# Fitting a nanobody to a hemerythrin-like protein

How does a binder grip a helical surface that mixes greasy side chains with charges of both signs? It has to cover the nonpolar patches without stranding charged groups away from water. That is the problem posed by our target, a hemerythrin-like domain-containing protein from Archangiaceae, and the binder is a nanobody. All structures and binding outcomes here are computed, and none has been measured.

Target: MSTPSTPPRYDFYSPIHKGLRRTMSRLLERMGSANFADAAQSSAILGELRVLLEACSHHIKHENTFIHPTIEERLKGASSKTAQEHEGHRKELAELQHQADALQQAPEQARPALAHTLYLSFSRFVGENLAHMAEEEQELMGKLHAHFSDAELMAMEGKILSTIAPDLMMTFMTMMIPAMNRDERAAVLGGMKQAAPPEAFNAVLQVAARPNLDTADWQDLTRKLGVSA

Starting nanobody: QVQLQESGGGLVQAGGSLRVSCAASGRTAGRYIRAWFRQAPGKEREFLAAMRFFGSTEYGDSVRGRFTISRDYAKNSVDLQLDGLRPEDTAVYYCAAVHIFTKDFKPSDVEYWGQGTQVTVSS

Computed backbone of the complex, before any changes:
Amino acid sequence: MSTPSTPPRYDFYSPIHKGLRRTMSRLLERMGSANFADAAQSSAILGELRVLLEACSHHIKHENTFIHPTIEERLKGASSKTAQEHEGHRKELAELQHQADALQQAPEQARPALAHTLYLSFSRFVGENLAHMAEEEQELMGKLHAHFSDAELMAMEGKILSTIAPDLMMTFMTMMIPAMNRDERAAVLGGMKQAAPPEAFNAVLQVAARPNLDTADWQDLTRKLGVSA
Amino acid sequence: QVQLQESGGGLVQAGGSLRVSCAASGRTAGRYIRAWFRQAPGKEREFLAAMRFFGSTEYGDSVRGRFTISRDYAKNSVDLQLDGLRPEDTAVYYCAAVHIFTKDFKPSDVEYWGQGTQVTVSS
Repeated sequence: MSTPSTPPRYDFYSPIHKGLRRTMSRLLERMGSANFADAAQSSAILGELRVLLEACSHHIKHENTFIHPTIEERLKGASSKTAQEHEGHRKELAELQHQADALQQAPEQARPALAHTLYLSFSRFVGENLAHMAEEEQELMGKLHAHFSDAELMAMEGKILSTIAPDLMMTFMTMMIPAMNRDERAAVLGGMKQAAPPEAFNAVLQVAARPNLDTADWQDLTRKLGVSA
Repeated sequence: QVQLQESGGGLVQAGGSLRVSCAASGRTAGRYIRAWFRQAPGKEREFLAAMRFFGSTEYGDSVRGRFTISRDYAKNSVDLQLDGLRPEDTAVYYCAAVHIFTKDFKPSDVEYWGQGTQVTVSS
């Protein structure tokens, strides 16, 4: 697909939502096929789940703290449904964490039943979040494009970015980079190459990009960024 | 699904130096930071040092400026330089993968352990 002649409107939902969708979907698949009586498989999946649940919790907090209030100042009521859905998701995140902890501590014989319960709870959470994220991108982002300039949208995201702890930023980048297409990766990492300290840019490239891209995608990215393959 | 491989242990005289390395494979990126622990005979595993994703480091209380953690992206390794070694530093040195949201570096927080590499310091 060729590059558009007119740049699209700024979209701060799509990259992080692509990352969350990919991570949720892949983890749901792995839970379904795992043998949770096996302690090593259990620990691996539960460890990844905890990272995802924490990332989701921070993502909800970022939207509630930095995006929704700015929307409501100009478009009263526009983020109400999304904010209400976040309350339900926060409760589900707490329940998933509780179930994960119970499973981690369970004797071998009890793990399959607890794992099935967790799998169904997580499946429900994923379904609700996929619908929620689609609504944010289709409905709320559309309202934002109609009422905010790209500069204003970038400023909203800038406030979020300024608050993200370094390790959490790496976690988000690790989720986002393999979930984006080649042009999106080049845009995001190209911007970082220009704006961030060289050490920080290299850390993202080596930790988040290189291990998570296949050879062809990695080569495409390094070529577009003008860095060594 | 993470595998950790230590290397670089051995026998050294008091006052000497060694460098231990921890190479990782598997799904570590964005999920696990690497840390070093050690276990002396009859003791619990003790936290020595950790390397976070953007290069910040943490050291255990027993490290008195003698140990230095570093990383090598090409080898995907996190290394610990052991300087000024003493007989009480004799231990098995373990690489660990620790969940990124860990506040403390206790052995119970470690998700994956390496096999360990023996460091023996003679007087």

Residues are numbered sequentially along each chain, without an antibody numbering scheme. Each round mutates the template, meaning the best design so far, and is judged against it.

## The CDR1 backbone

Round 1 is G30L in CDR1, where the glycine's backbone hydrogen-bonds to target T171. Where does this variant stand against the template?

Prediction: behind it. Leucine reaches target V207 and P211, but the hydrogen bond disappears, as does binder A29's contact with V207. The added bulk probably displaces the loop.

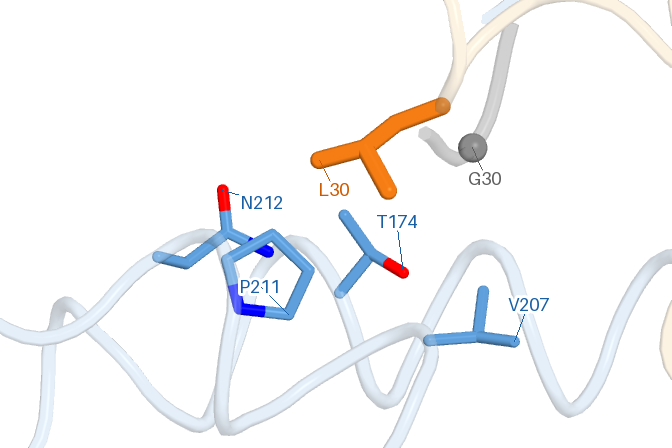
G30L near target T174, V207, P211 and N212, with the old binder laid onto the new pose, the old side chain gray, the new one orange and target residues blue. Throughout, dashed lines are the polar contacts of just the one model drawn; the text goes by what most predictions agree on, which may be fewer bonds.

## CDR3 and the surface around target V51

Round 2 makes I100V, at a residue that only grazes target D167 and T171. Would passing it over mean missing a better binder?

Prediction: yes, it binds better. Valine settles against D167, and binder F101 gains contact with T171. Removing one carbon may let the loop sit closer. I100V joins the template.

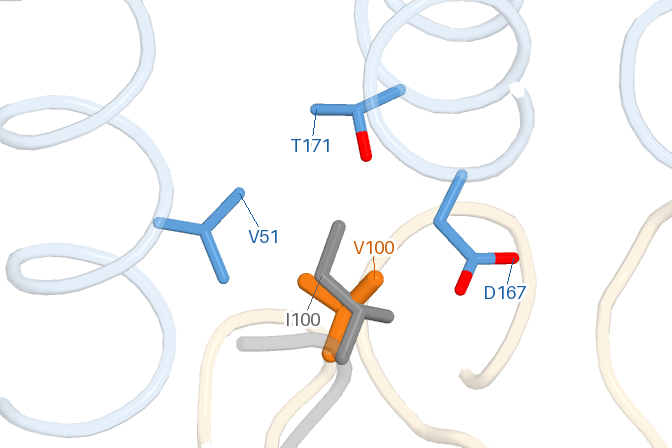
I100V with target V51, D167 and T171.

Round 3 brings F101V, replacing a ring that rests on target V51, E54, L168 and T171. Does it disrupt association?

Prediction: yes, association suffers. Valine keeps only E54, and seems too short to cover the nonpolar surface beyond.

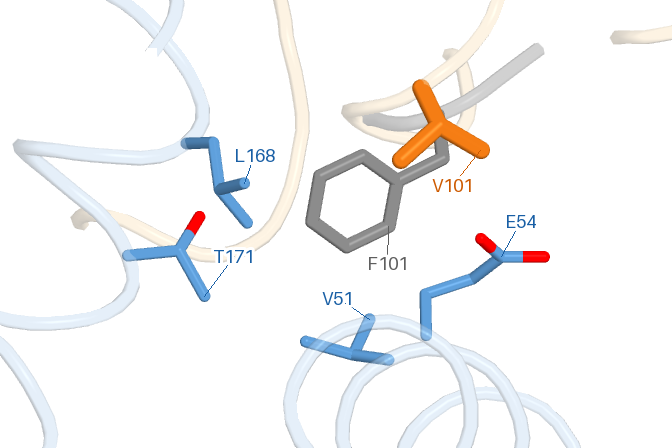
F101V with target V51, E54, L168 and T171.

Round 4 is H99E. The histidine lies against target R50 and V51 and hydrogen-bonds to the backbone of G47 and V51. Does the variant lose affinity?

Prediction: yes, a great deal. Glutamate forms a salt bridge with R50 but gives up the hydrogen bonds and close fit, which apparently matter more.

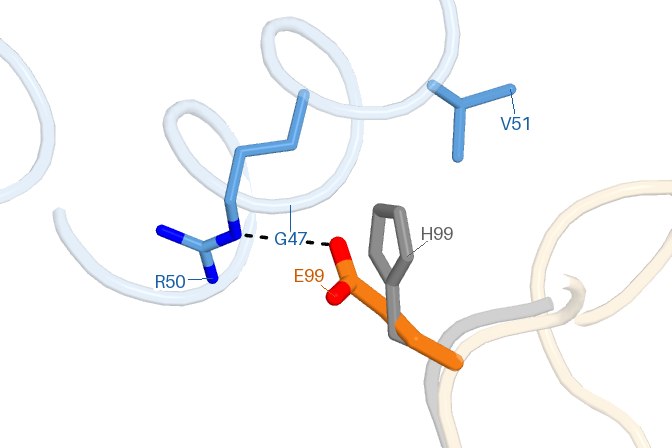
H99E with target G47, R50 and V51.

## Charged and nonpolar contacts in CDR1 and CDR2

Round 5 combines R31K and F54Y. Binder R31 touches target V51 and pairs with E48, while binder F54 nestles among target P166, M169, M170, A200, A203 and V204. How does the pair compare with the template?

Prediction: far behind. Lysine keeps the arginine's contacts, and tyrosine loses M169. A hydroxyl may be unwelcome in that greasy pocket, but neither mutation can be blamed separately.

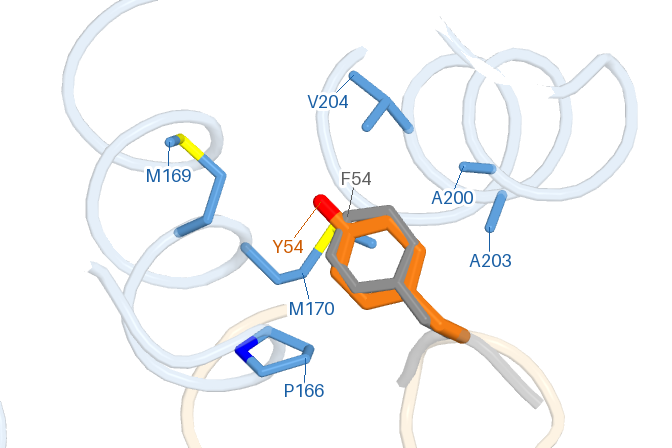
F54Y with target P166, M169, M170, A200, A203 and V204.

Round 6 makes R52K in CDR2, where arginine forms a salt bridge with target D167. Would skipping it cost us a better binder?

Prediction: no, binding declines sharply. Lysine still touches D167, but the bridge is gone and binder F54 loses target M169. Arginine's reach and broad charged tip probably make the pairing possible.

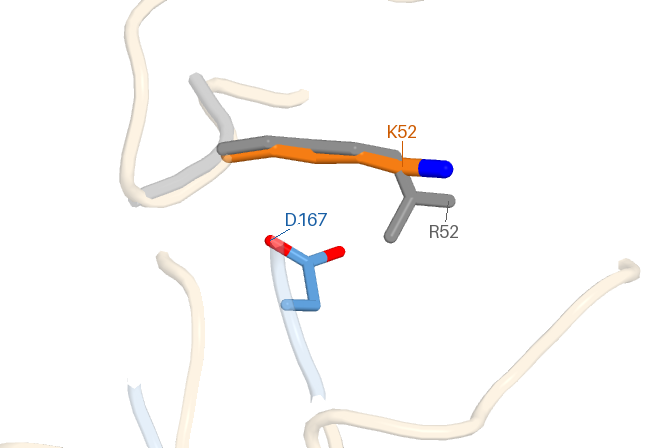
R52K with target D167.

## CDR3 beside target R50

Round 7 is E111D, shortening a side chain that brushes target S43 and R50. Does it disturb association?

Prediction: no, association improves. Aspartate finds no lasting partner, and binder R31 loses its bridge to target E48, so the contacts do not explain the gain. E111D is carried forward.

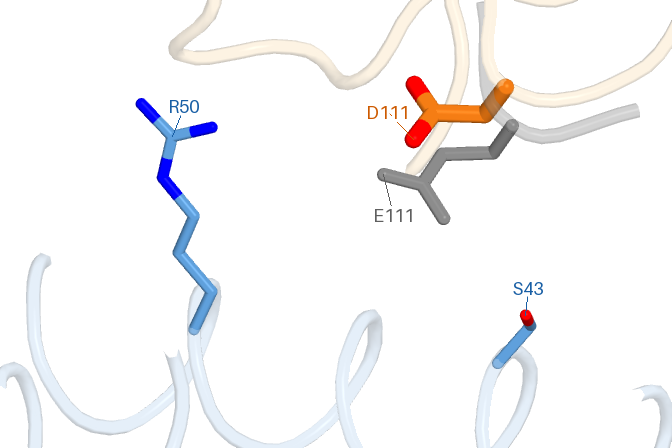
E111D with target S43 and R50.

Round 8 brings H99Q. The histidine now touches target G47, R50 and V51, with a hydrogen bond to G47's backbone. Is affinity lost?

Prediction: yes, heavily. No reliable bound pose emerges, so there are no new contacts to read. Together with H99E, this suggests that a flexible polar chain cannot stand in for the ring.

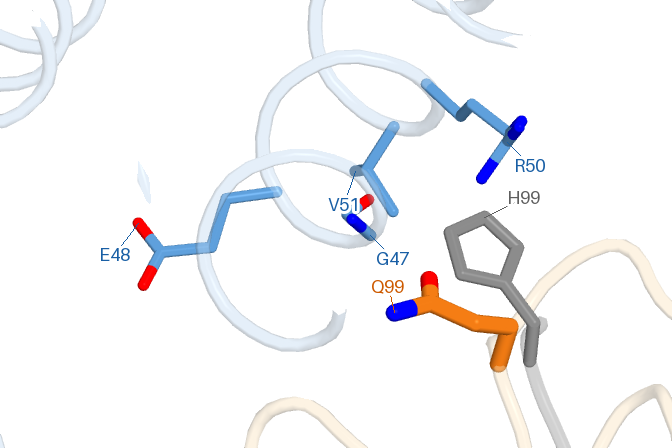
H99Q with target G47, E48, R50 and V51.

## Along CDR1

Round 9 makes T28L, at a position with no consistent target contact. Where does the variant rank?

Prediction: about level with the template. Leucine finds no partner either, which probably explains the tolerance. The template keeps threonine.

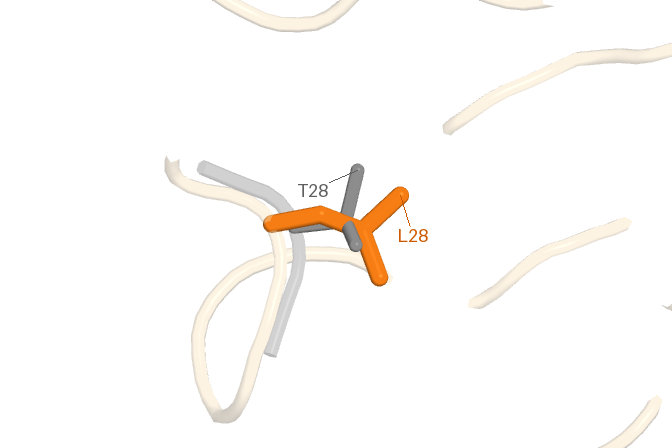
T28L, with no target residue close enough to draw.

Round 10 is R27E. This arginine forms a salt bridge with target E48 but also sits near the positive target R30. Would leaving it out forfeit a better binder?

Prediction: no, binding weakens. Glutamate engages neither residue. The attraction to E48 seems to be worth more than relief from R30.

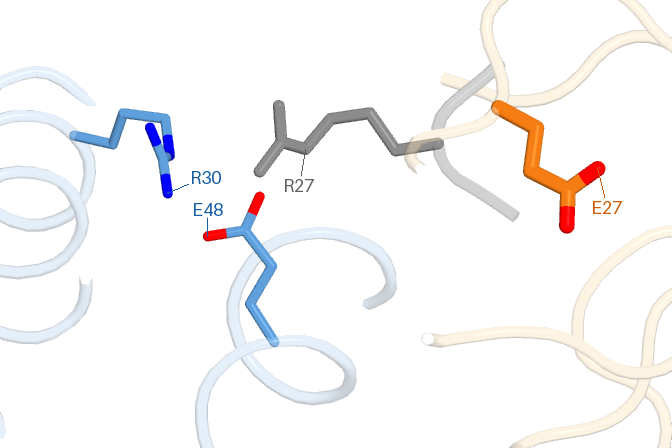
R27E with target R30 and E48.

Round 11 pairs G30I with Y112D in CDR3. The glycine hydrogen-bonds to target T171, and the tyrosine skims target S43 and A44. Do these mutations disrupt association?

Prediction: yes, severely. Isoleucine meets target T174, aspartate has no stable contact, and binder A29 leaves target V207 and P211. The T171 bond vanishes as it did with G30L, again hinting at crowding, though Y112D may share the blame.

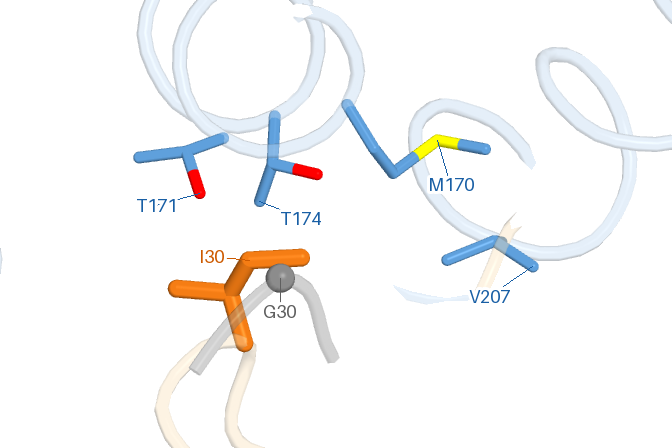
G30I with target M170, T171, T174 and V207.

## The aromatic side chains

Round 12 brings F53Y in CDR2, where the ring lies against target D167 and M170. Does affinity fall?

Prediction: no, it is roughly preserved. Tyrosine adds a backbone hydrogen bond to D167 and contact with target V207, while binder H99 loses its hold on target G47. Gains and losses may cancel, and the template is unchanged.

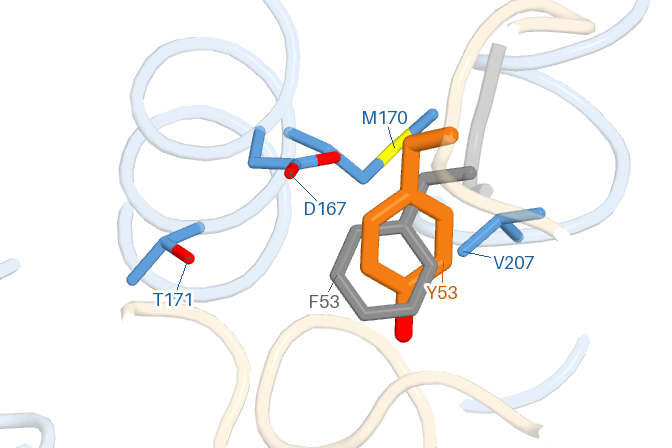
F53Y with target D167, M170, T171 and V207.

Round 13 is F54W, enlarging the ring in the pocket lined by target P166, M169, M170, A200, A203 and V204. How does it compare with the template?

Prediction: far behind. Tryptophan keeps those neighbours and adds target E199, but hydrogen bonds from binder Y73 to target R210 and binder H99 to target G47 disappear. The larger ring may shift the whole nanobody, although F53Y tolerates the loss at G47.

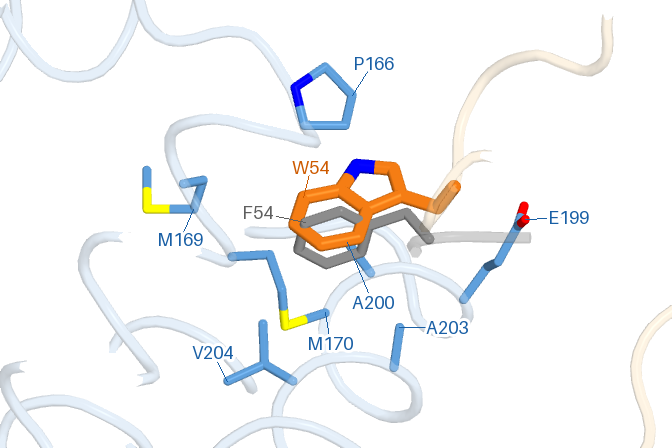
F54W with target P166, M169, M170, E199, A200, A203 and V204.

Round 14 makes F101Y. The phenylalanine covers target V51, E54, L168 and T171, with a backbone hydrogen bond to R50. Would discarding this variant mean missing a better binder?

Prediction: no, binding drops steeply. Tyrosine retains only E54 and L168. Like valine, it loses V51 and T171, suggesting a site that needs a full ring but has little room for a hydroxyl.

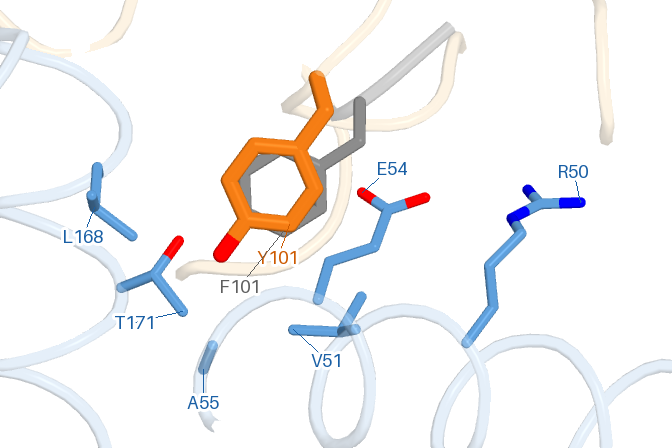
F101Y with target R50, V51, E54, A55, L168 and T171.

## CDR1 against target V207

Round 15 is A29S, at an alanine tucked against target V207 and P211. Does it impair association?

Prediction: yes, greatly. Serine makes only glancing contact with target T174, V207 and N212. A polar group probably suits this nonpolar spot poorly.

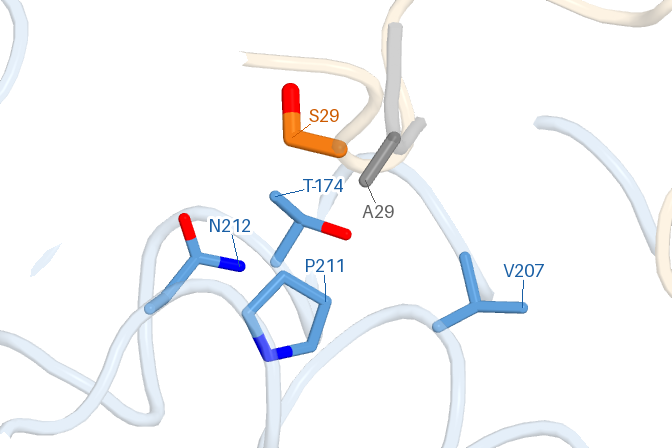
A29S with target T174, V207, P211 and N212.

Round 16 brings A29V, replacing the same methyl beside target V207 and P211. Does this variant lose affinity?

Prediction: yes, by a wide margin. Valine scarcely reaches P211, and binder G30 loses its hydrogen bond to target T171. Taken with serine, this suggests that the position needs to be both small and nonpolar.

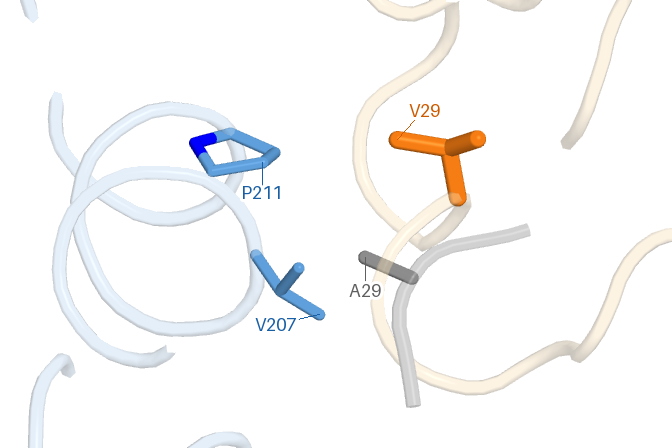
A29V with target V207 and P211.

## CDR2 around target D167

Round 17 combines F53Y and S56R. The phenylalanine touches target D167 and M170, while the serine has no regular partner. Where does the pair stand?

Prediction: ahead of the template. Tyrosine repeats its contacts from round 12, and arginine lies against target P166 and forms another salt bridge with D167. Since F53Y alone changes little, S56R probably drives the gain, though it may depend on the tyrosine. Both are kept.

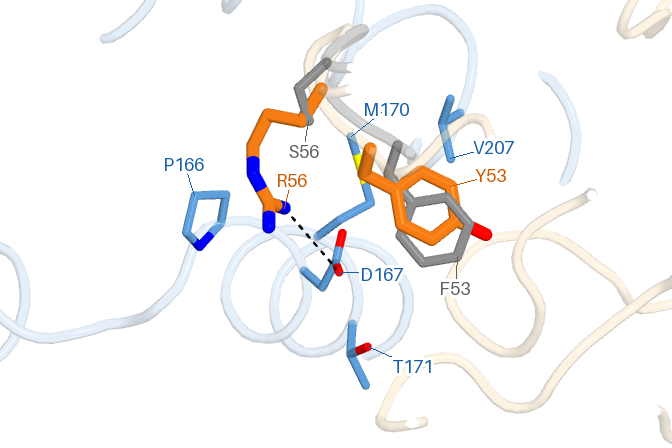
F53Y and S56R with target P166, D167, M170, T171 and V207.

## What this target wants

The best design carries F53Y, S56R, I100V and E111D. It is predicted to bind far better than the starting nanobody, with a confidently modelled interface.

Final nanobody: QVQLQESGGGLVQAGGSLRVSCAASGRTAGRYIRAWFRQAPGKEREFLAAMRYFGRTEYGDSVRGRFTISRDYAKNSVDLQLDGLRPEDTAVYYCAAVHVFTKDFKPSDVDYWGQGTQVTVSS

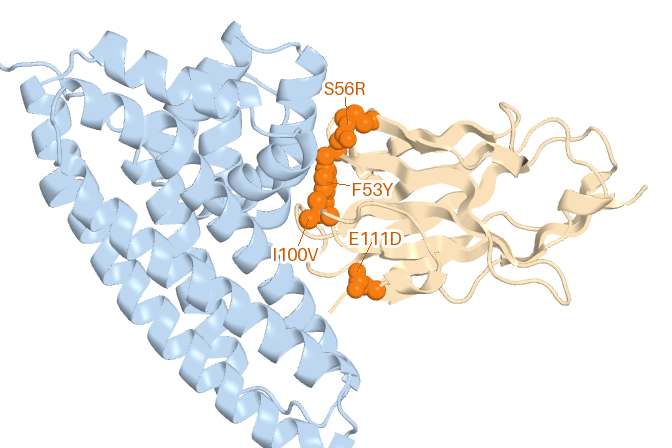
The final complex, with the target pale blue, the binder pale orange and side chains that differ from the start as orange spheres.

The predictions favor phenylalanine at binder positions 54 and 101, one in the pocket around target M170 and the other across target V51 and L168. They also favor histidine at 99 beside target R50, and a small A29 and G30 near target V207 and T171.

For charge, they favor arginines at binder 52 and 56 facing target D167, and at 27 facing target E48. Binder R31 also pairs with E48, but its own contribution is not isolated. The shorter V100 and D111 are preferred, while position 53 accepts phenylalanine or tyrosine and position 28 tolerates leucine.

The changes to avoid, on these predictions, are extra bulk at binder 29, 30 or 54, hydroxyls at 29 or 101, a small side chain at 101, lysine at 52, charge reversal at 27, and glutamate or glutamine at 99.